Substitutions in a minibinder designed against plastocyanin

The target was plastocyanin from Isosphaeraceae.

Target sequence: MKYLFLFPAACVLILVGSPRGSAAEQNGDNPSETKAITVTAKSLSFDPKKLEVHVGDTVVWTNQARTKHTATSDDEGKTFDTNEIAPGKSSKSVKFEREGEFRYHCKVHGKTMSGTIVVKARAK

Starting binder sequence: SRVRRLLRLARRIYRYLKRNGVDEEDADEIRILIKKIRKLLYSEEYVFSEERLYKFINEYKNYSNLVNRYYRKYGRYLQ

Here is the predicted structure of the unmutated complex.
Amino acid sequence: MKYLFLFPAACVLILVGSPRGSAAEQNGDNPSETKAITVTAKSLSFDPKKLEVHVGDTVVWTNQARTKHTATSDDEGKTFDTNEIAPGKSSKSVKFEREGEFRYHCKVHGKTMSGTIVVKARAK
Amino acid sequence: SRVRRLLRLARRIYRYLKRNGVDEEDADEIRILIKKIRKLLYSEEYVFSEERLYKFINEYKNYSNLVNRYYRKYGRYLQ
Repeated sequence: MKYLFLFPAACVLILVGSPRGSAAEQNGDNPSETKAITVTAKSLSFDPKKLEVHVGDTVVWTNQARTKHTATSDDEGKTFDTNEIAPGKSSKSVKFEREGEFRYHCKVHGKTMSGTIVVKARAK
Repeated sequence: SRVRRLLRLARRIYRYLKRNGVDEEDADEIRILIKKIRKLLYSEEYVFSEERLYKFINEYKNYSNLVNRYYRKYGRYLQ
């Protein structure tokens, strides 16, 4: 016990580091790289309600509620539609390829449950 | 007002679900919807512009549609 914190538990960094698995591990914060961002679907809300991303980024919706949800763009899903996301599950990735403001809602709950994705130009 | 009547209906549905311990998912959603409707009710006196009126009406419609979905599901049990 007393030796656990005496180990260069820095070696423990290795297990924290599962860095291989963390994919974007190399340069997750590189402004030139595309990012994968998560939006959380909760009871009647998306968190964050308004998300700013850059061209080429992907977004995944994770459903933390106990009811099914969708993230469906307000143009009847023409721009994007995750379809049903079961409780505890995540959506497929949605890639945003052009600048704009894209409003969306949960098809199950209507516009009472809505959000916005703002897509900005990528920094040079 | 219409918003007050909507709030009363949402509360009746919520009380039914809590009393019977069923459909916890719907009960949680209705609880949050009640909070949204209360905020809308309190804003009713401050609708001074066409923009605010349009926003108010759209919020009422959205909340009403969702409450009515629950009412279709549970309405026959409300006593």

All structures and changes in binding described here came from computation, not measurement.

The first mutant carried L66M in binder helix 3, where the leucine rested against target L44, H109 and T112. It was predicted to bind more loosely than the starting design. No reliable bound structure emerged, and a flexible methionine may have fitted this site less well than a branched leucine.

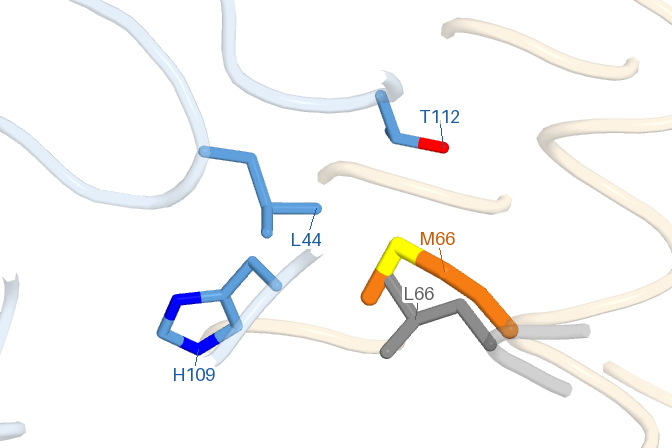
L66M with target L44, H109 and T112, showing the old side chain in gray, the new one in orange and target residues in blue. Here and below, any dashes link polar atoms that lie close in one sampled model; a bond that most other predictions lack is treated as absent in the text.

E24I, in helix 2, replaced a glutamate that formed a salt bridge with target R66. Compared with the starting design, it produced tighter predicted binding and became the current lead. The isoleucine only grazed R66, so the salt bridge was apparently dispensable, although the contacts did not explain the gain.

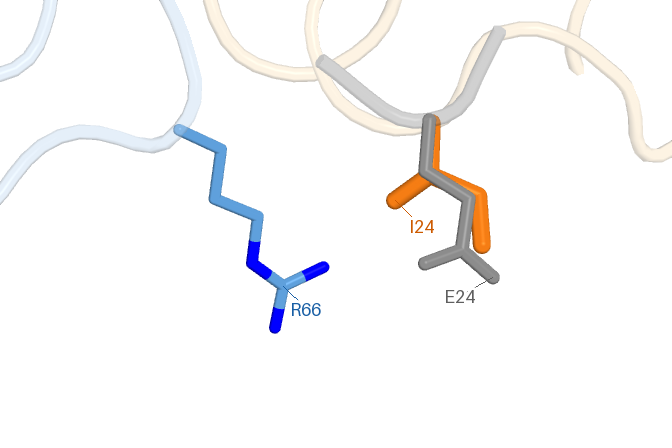
E24I with target R66.

E25S changed the neighbouring glutamate, which lay against target R66 and T67. This substitution weakened the modelled interaction. The serine kept contact with R66 but not T67, and probably lacked the reach and negative charge that suited a position beside an arginine.

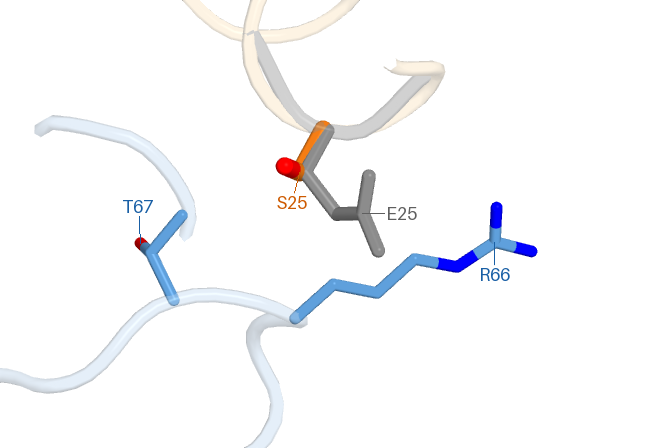
E25S with target R66 and T67.

L33S altered a helix 2 leucine that made only marginal contact with target L44 and T112. The mutant looked like a far worse binder than the current lead in the prediction, which gave no dependable complex. The leucine may have mattered mainly by supporting the binder's helices or the nonpolar surface around L44.

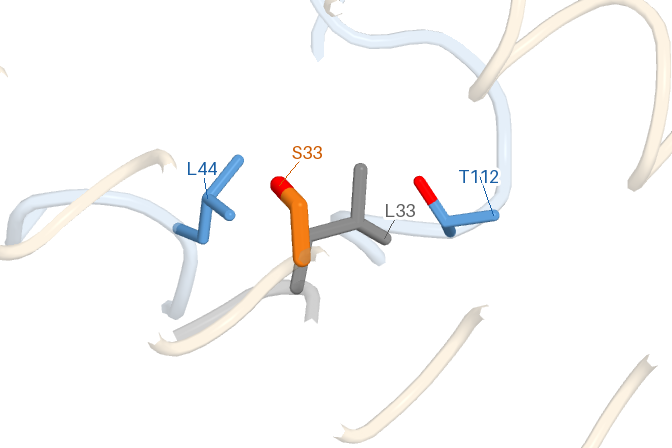
L33S with target L44 and T112.

K36M replaced a helix 2 lysine that rested on target T112. This mutant was predicted to bind more tightly and became the current lead, retaining E24I. The methionine brushed both L44 and T112. With contacts this light, the benefit may have come from removing a charge beside the hydrophobic L44.

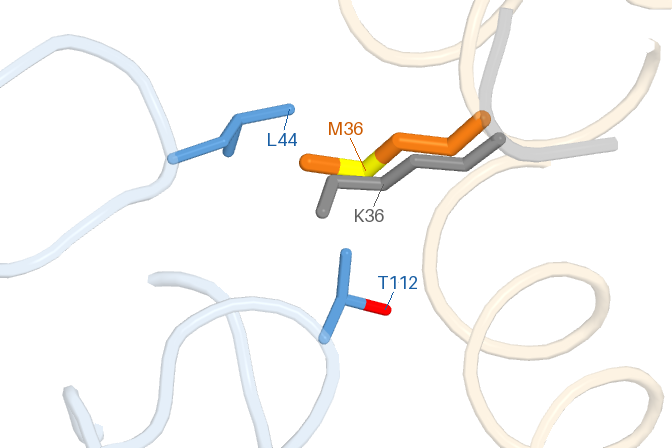
K36M with target L44 and T112.

E25S was then tested on this lead, in which the glutamate still lay against target R66 and T67. It produced much looser computed binding. The serine only skimmed those residues, and binder L66 lost its contact with target L44, suggesting that the short side chain unsettled the interface beyond its own position.

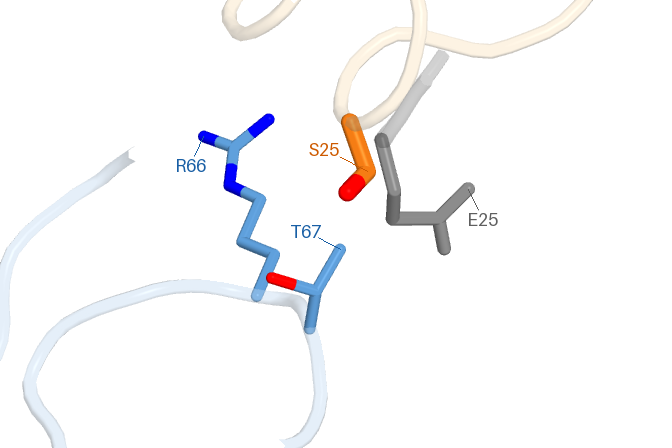
E25S with target R66 and T67.

L66N put an amide in place of the leucine contacting target L44, H109 and T112. It greatly weakened the predicted interaction, and the binder could not be placed with confidence. A polar group was probably a poor partner for L44, and asparagine also offered less nonpolar surface than leucine.

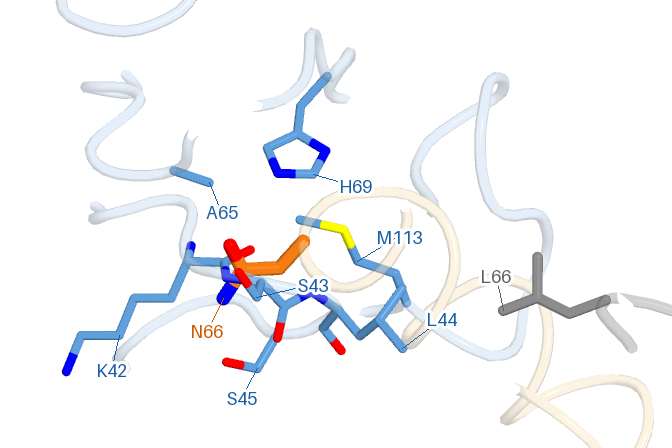
L66N laid onto the earlier design's pose, with target residues including S43, L44 and M113.

Y63F removed the hydroxyl from a helix 3 tyrosine that leaned on target T112. In the model, the mutant looked neither better nor worse than the current lead, and it was not kept. The phenylalanine maintained the T112 contact, so the hydroxyl seemed to add little in this background.

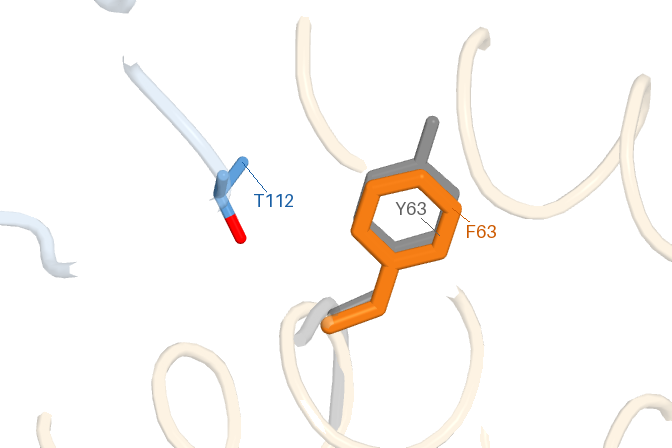
Y63F with target T112.

E29D shortened a helix 2 glutamate that contacted target L44, T67 and H109 and hydrogen-bonded to the latter two. The mutant was predicted to bind more tightly and became the current lead, carrying E24I and K36M with it. The aspartate kept both hydrogen bonds, added one to target S43 and still lay against L44 and T67, while binder M36 settled more fully onto L44. The shorter side chain probably positioned its carboxylate better among these polar groups.

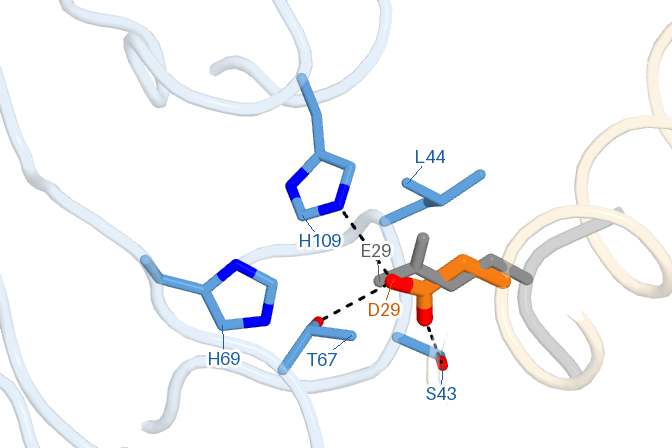
E29D with target S43, L44, T67, H69 and H109.

L66M was revisited on this lead, where the leucine still met target L44, H109 and T112. It produced much looser predicted binding. The methionine contacted the same residues and binder M36 gained contact with T112, but binder R69 lost a hydrogen bond to the backbone of target K107. The longer side chain may have shifted helix 3, consistent with a site that favored the shape of leucine as well as its hydrophobicity.

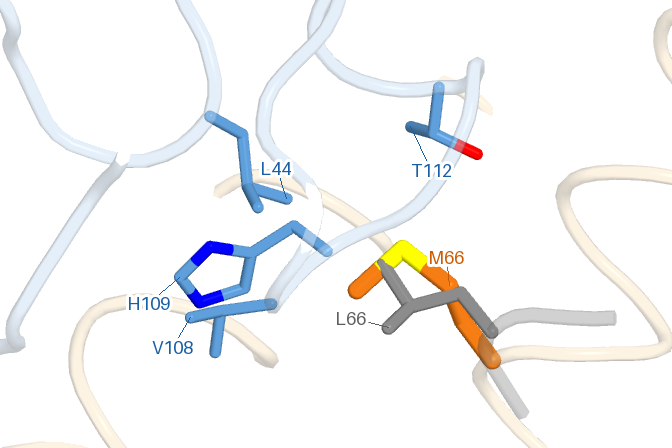
L66M with target L44, V108, H109 and T112.

E25L placed a branched hydrocarbon where the glutamate now rested on target R66 alone. The substitution sharply weakened the computed interaction and left the binding mode uncertain. As with serine, the loss of negative charge near R66 was a plausible cause, although no salt bridge from E25 had been modelled.

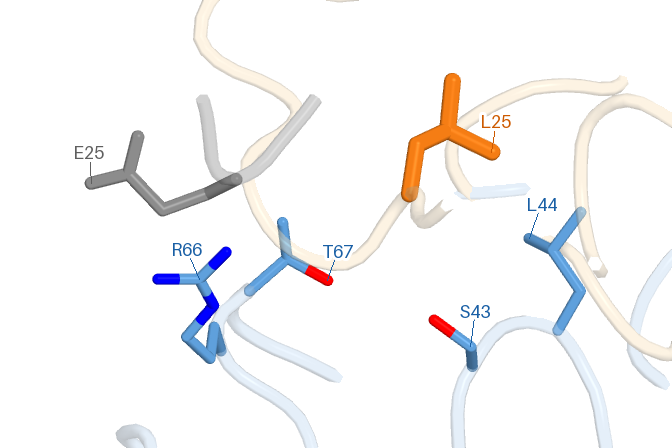
E25L laid onto the earlier design's pose, with target S43, L44, R66 and T67.

E25M exchanged the same R66-contacting glutamate for a long, unbranched, neutral residue. This mutant looked like a far worse binder in the prediction and gave no trustworthy complex. Length alone evidently did not suffice, which again pointed to the carboxylate.

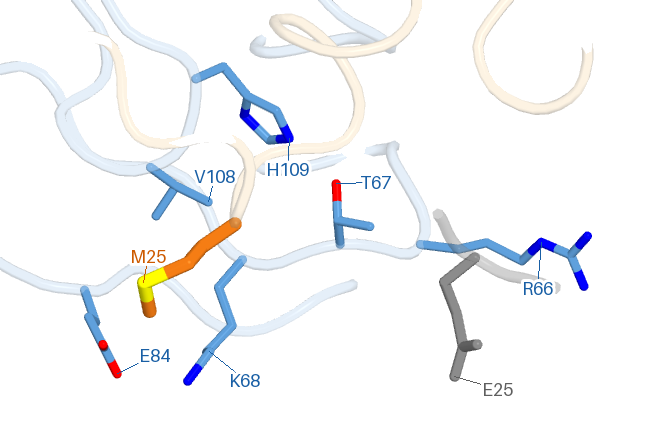
E25M laid onto the earlier design's pose, with target residues including R66 and T67.

R69A truncated a helix 3 arginine that hydrogen-bonded to the backbone of target K107 and V108. The mutant was predicted to bind far more loosely, with no well-defined placement on the target. An alanine side chain cannot donate hydrogen bonds, so the binder probably lost an anchor on this loop.

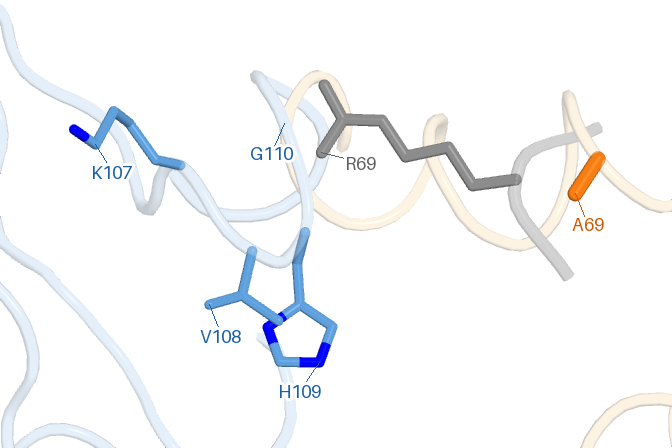
R69A laid onto the earlier design's pose, with target K107, V108, H109 and G110.

Y63F was tried again, now alongside E29D, with the tyrosine still against target T112. Compared with the current lead, it produced much looser modelled binding and no reliable bound structure. The contacts did not explain the difference from the earlier test, but tolerance of this substitution appeared to depend on the background.

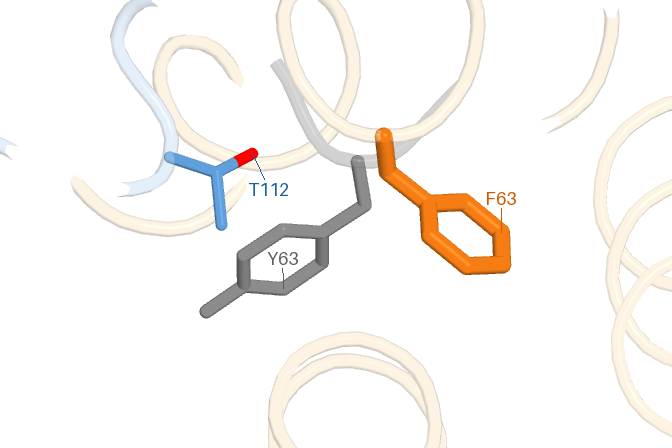
Y63F laid onto the earlier design's pose, with target T112.

Y70R replaced a helix 3 tyrosine that lightly touched target H109. It greatly weakened the predicted interaction, and no convincing complex was obtained. The ring may have supported nearby binder residues, or a further positive charge may have been unwelcome near a loop bearing target K107 and K111.

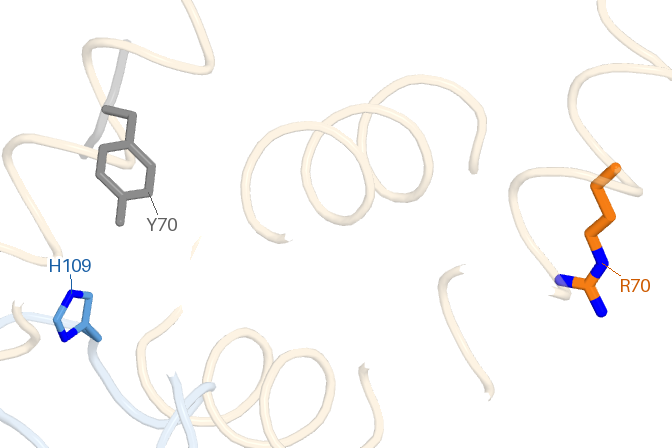
Y70R laid onto the earlier design's pose, with target H109.

Y63M substituted a flexible, nonaromatic side chain for the tyrosine on target T112. The mutant looked about equal to the current lead in predicted binding and was not adopted. A backbone hydrogen bond with T112 took the place of the packing contact and may have compensated for it. An aromatic ring thus seemed unnecessary, though it remained unclear why methionine was tolerated here when phenylalanine was not.

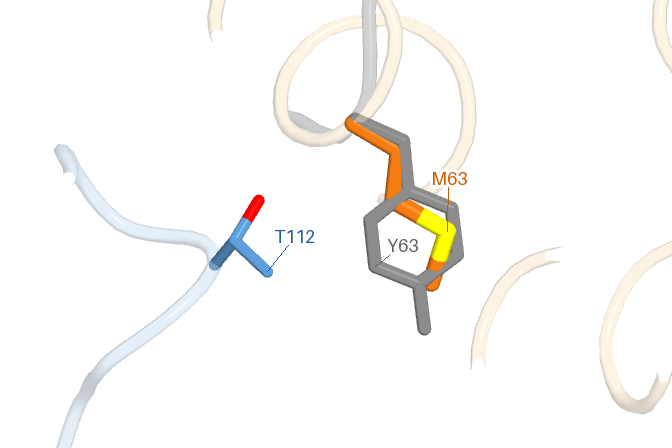
Y63M with target T112.

M36Q replaced the methionine lying against target L44 with a polar residue of similar length. This mutant was predicted to bind far more loosely, and its position on the target was unresolved. Together with the earlier gain over lysine, this suggested that the site preferred a nonpolar side chain.

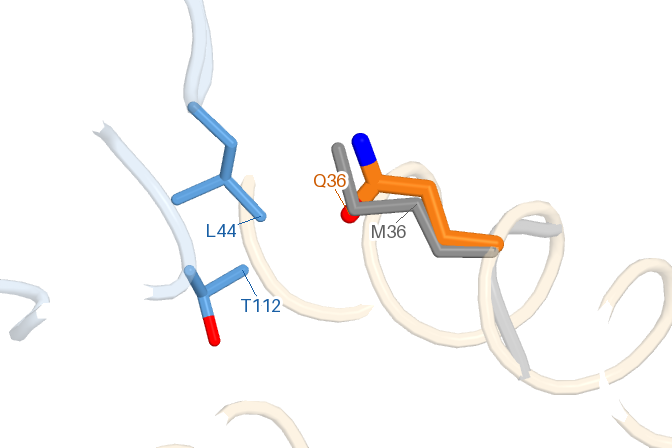
M36Q laid onto the earlier design's pose, with target L44 and T112.

The best design combined E24I, K36M and E29D. It was predicted to bind far better than the starting design, with a confidently modelled interface.

Final binder sequence: SRVRRLLRLARRIYRYLKRNGVDIEDADDIRILIKMIRKLLYSEEYVFSEERLYKFINEYKNYSNLVNRYYRKYGRYLQ

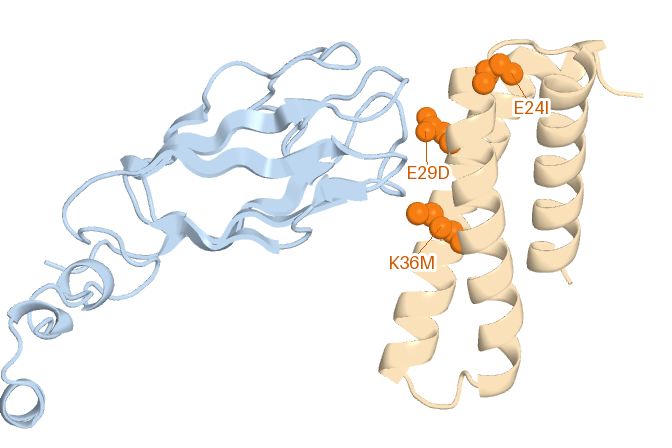
The whole final complex, with the target in pale blue, the binder in pale orange and side chains that differ from the start as orange spheres.

Overall, the predictions favored a binder that covered target L44 with nonpolar side chains and hydrogen-bonded to the surrounding loops. Binder I32, M36 and L66 supplied the cover, with L66 also meeting target H109 and T112. Polar residues at 36 or 66, and even methionine at 66, were disfavored. The polar anchors were a short carboxylate at binder position 29, bonded to target S43, T67 and H109, and an arginine at 69, bonded to the backbone of target K107 and V108. Binder N62, which contacted target K111 and T112, was not varied.

Near target R66, the predictions favored keeping binder E25 over every neutral replacement tried. Isoleucine was preferred to glutamate at 24, and the untested D28 formed a salt bridge with R66 in the final model. At 63, beside target T112, tyrosine or methionine was safer than phenylalanine. The predictions also argued against serine at 33 and arginine at 70, even though the original L33 and Y70 made little direct contact with the target.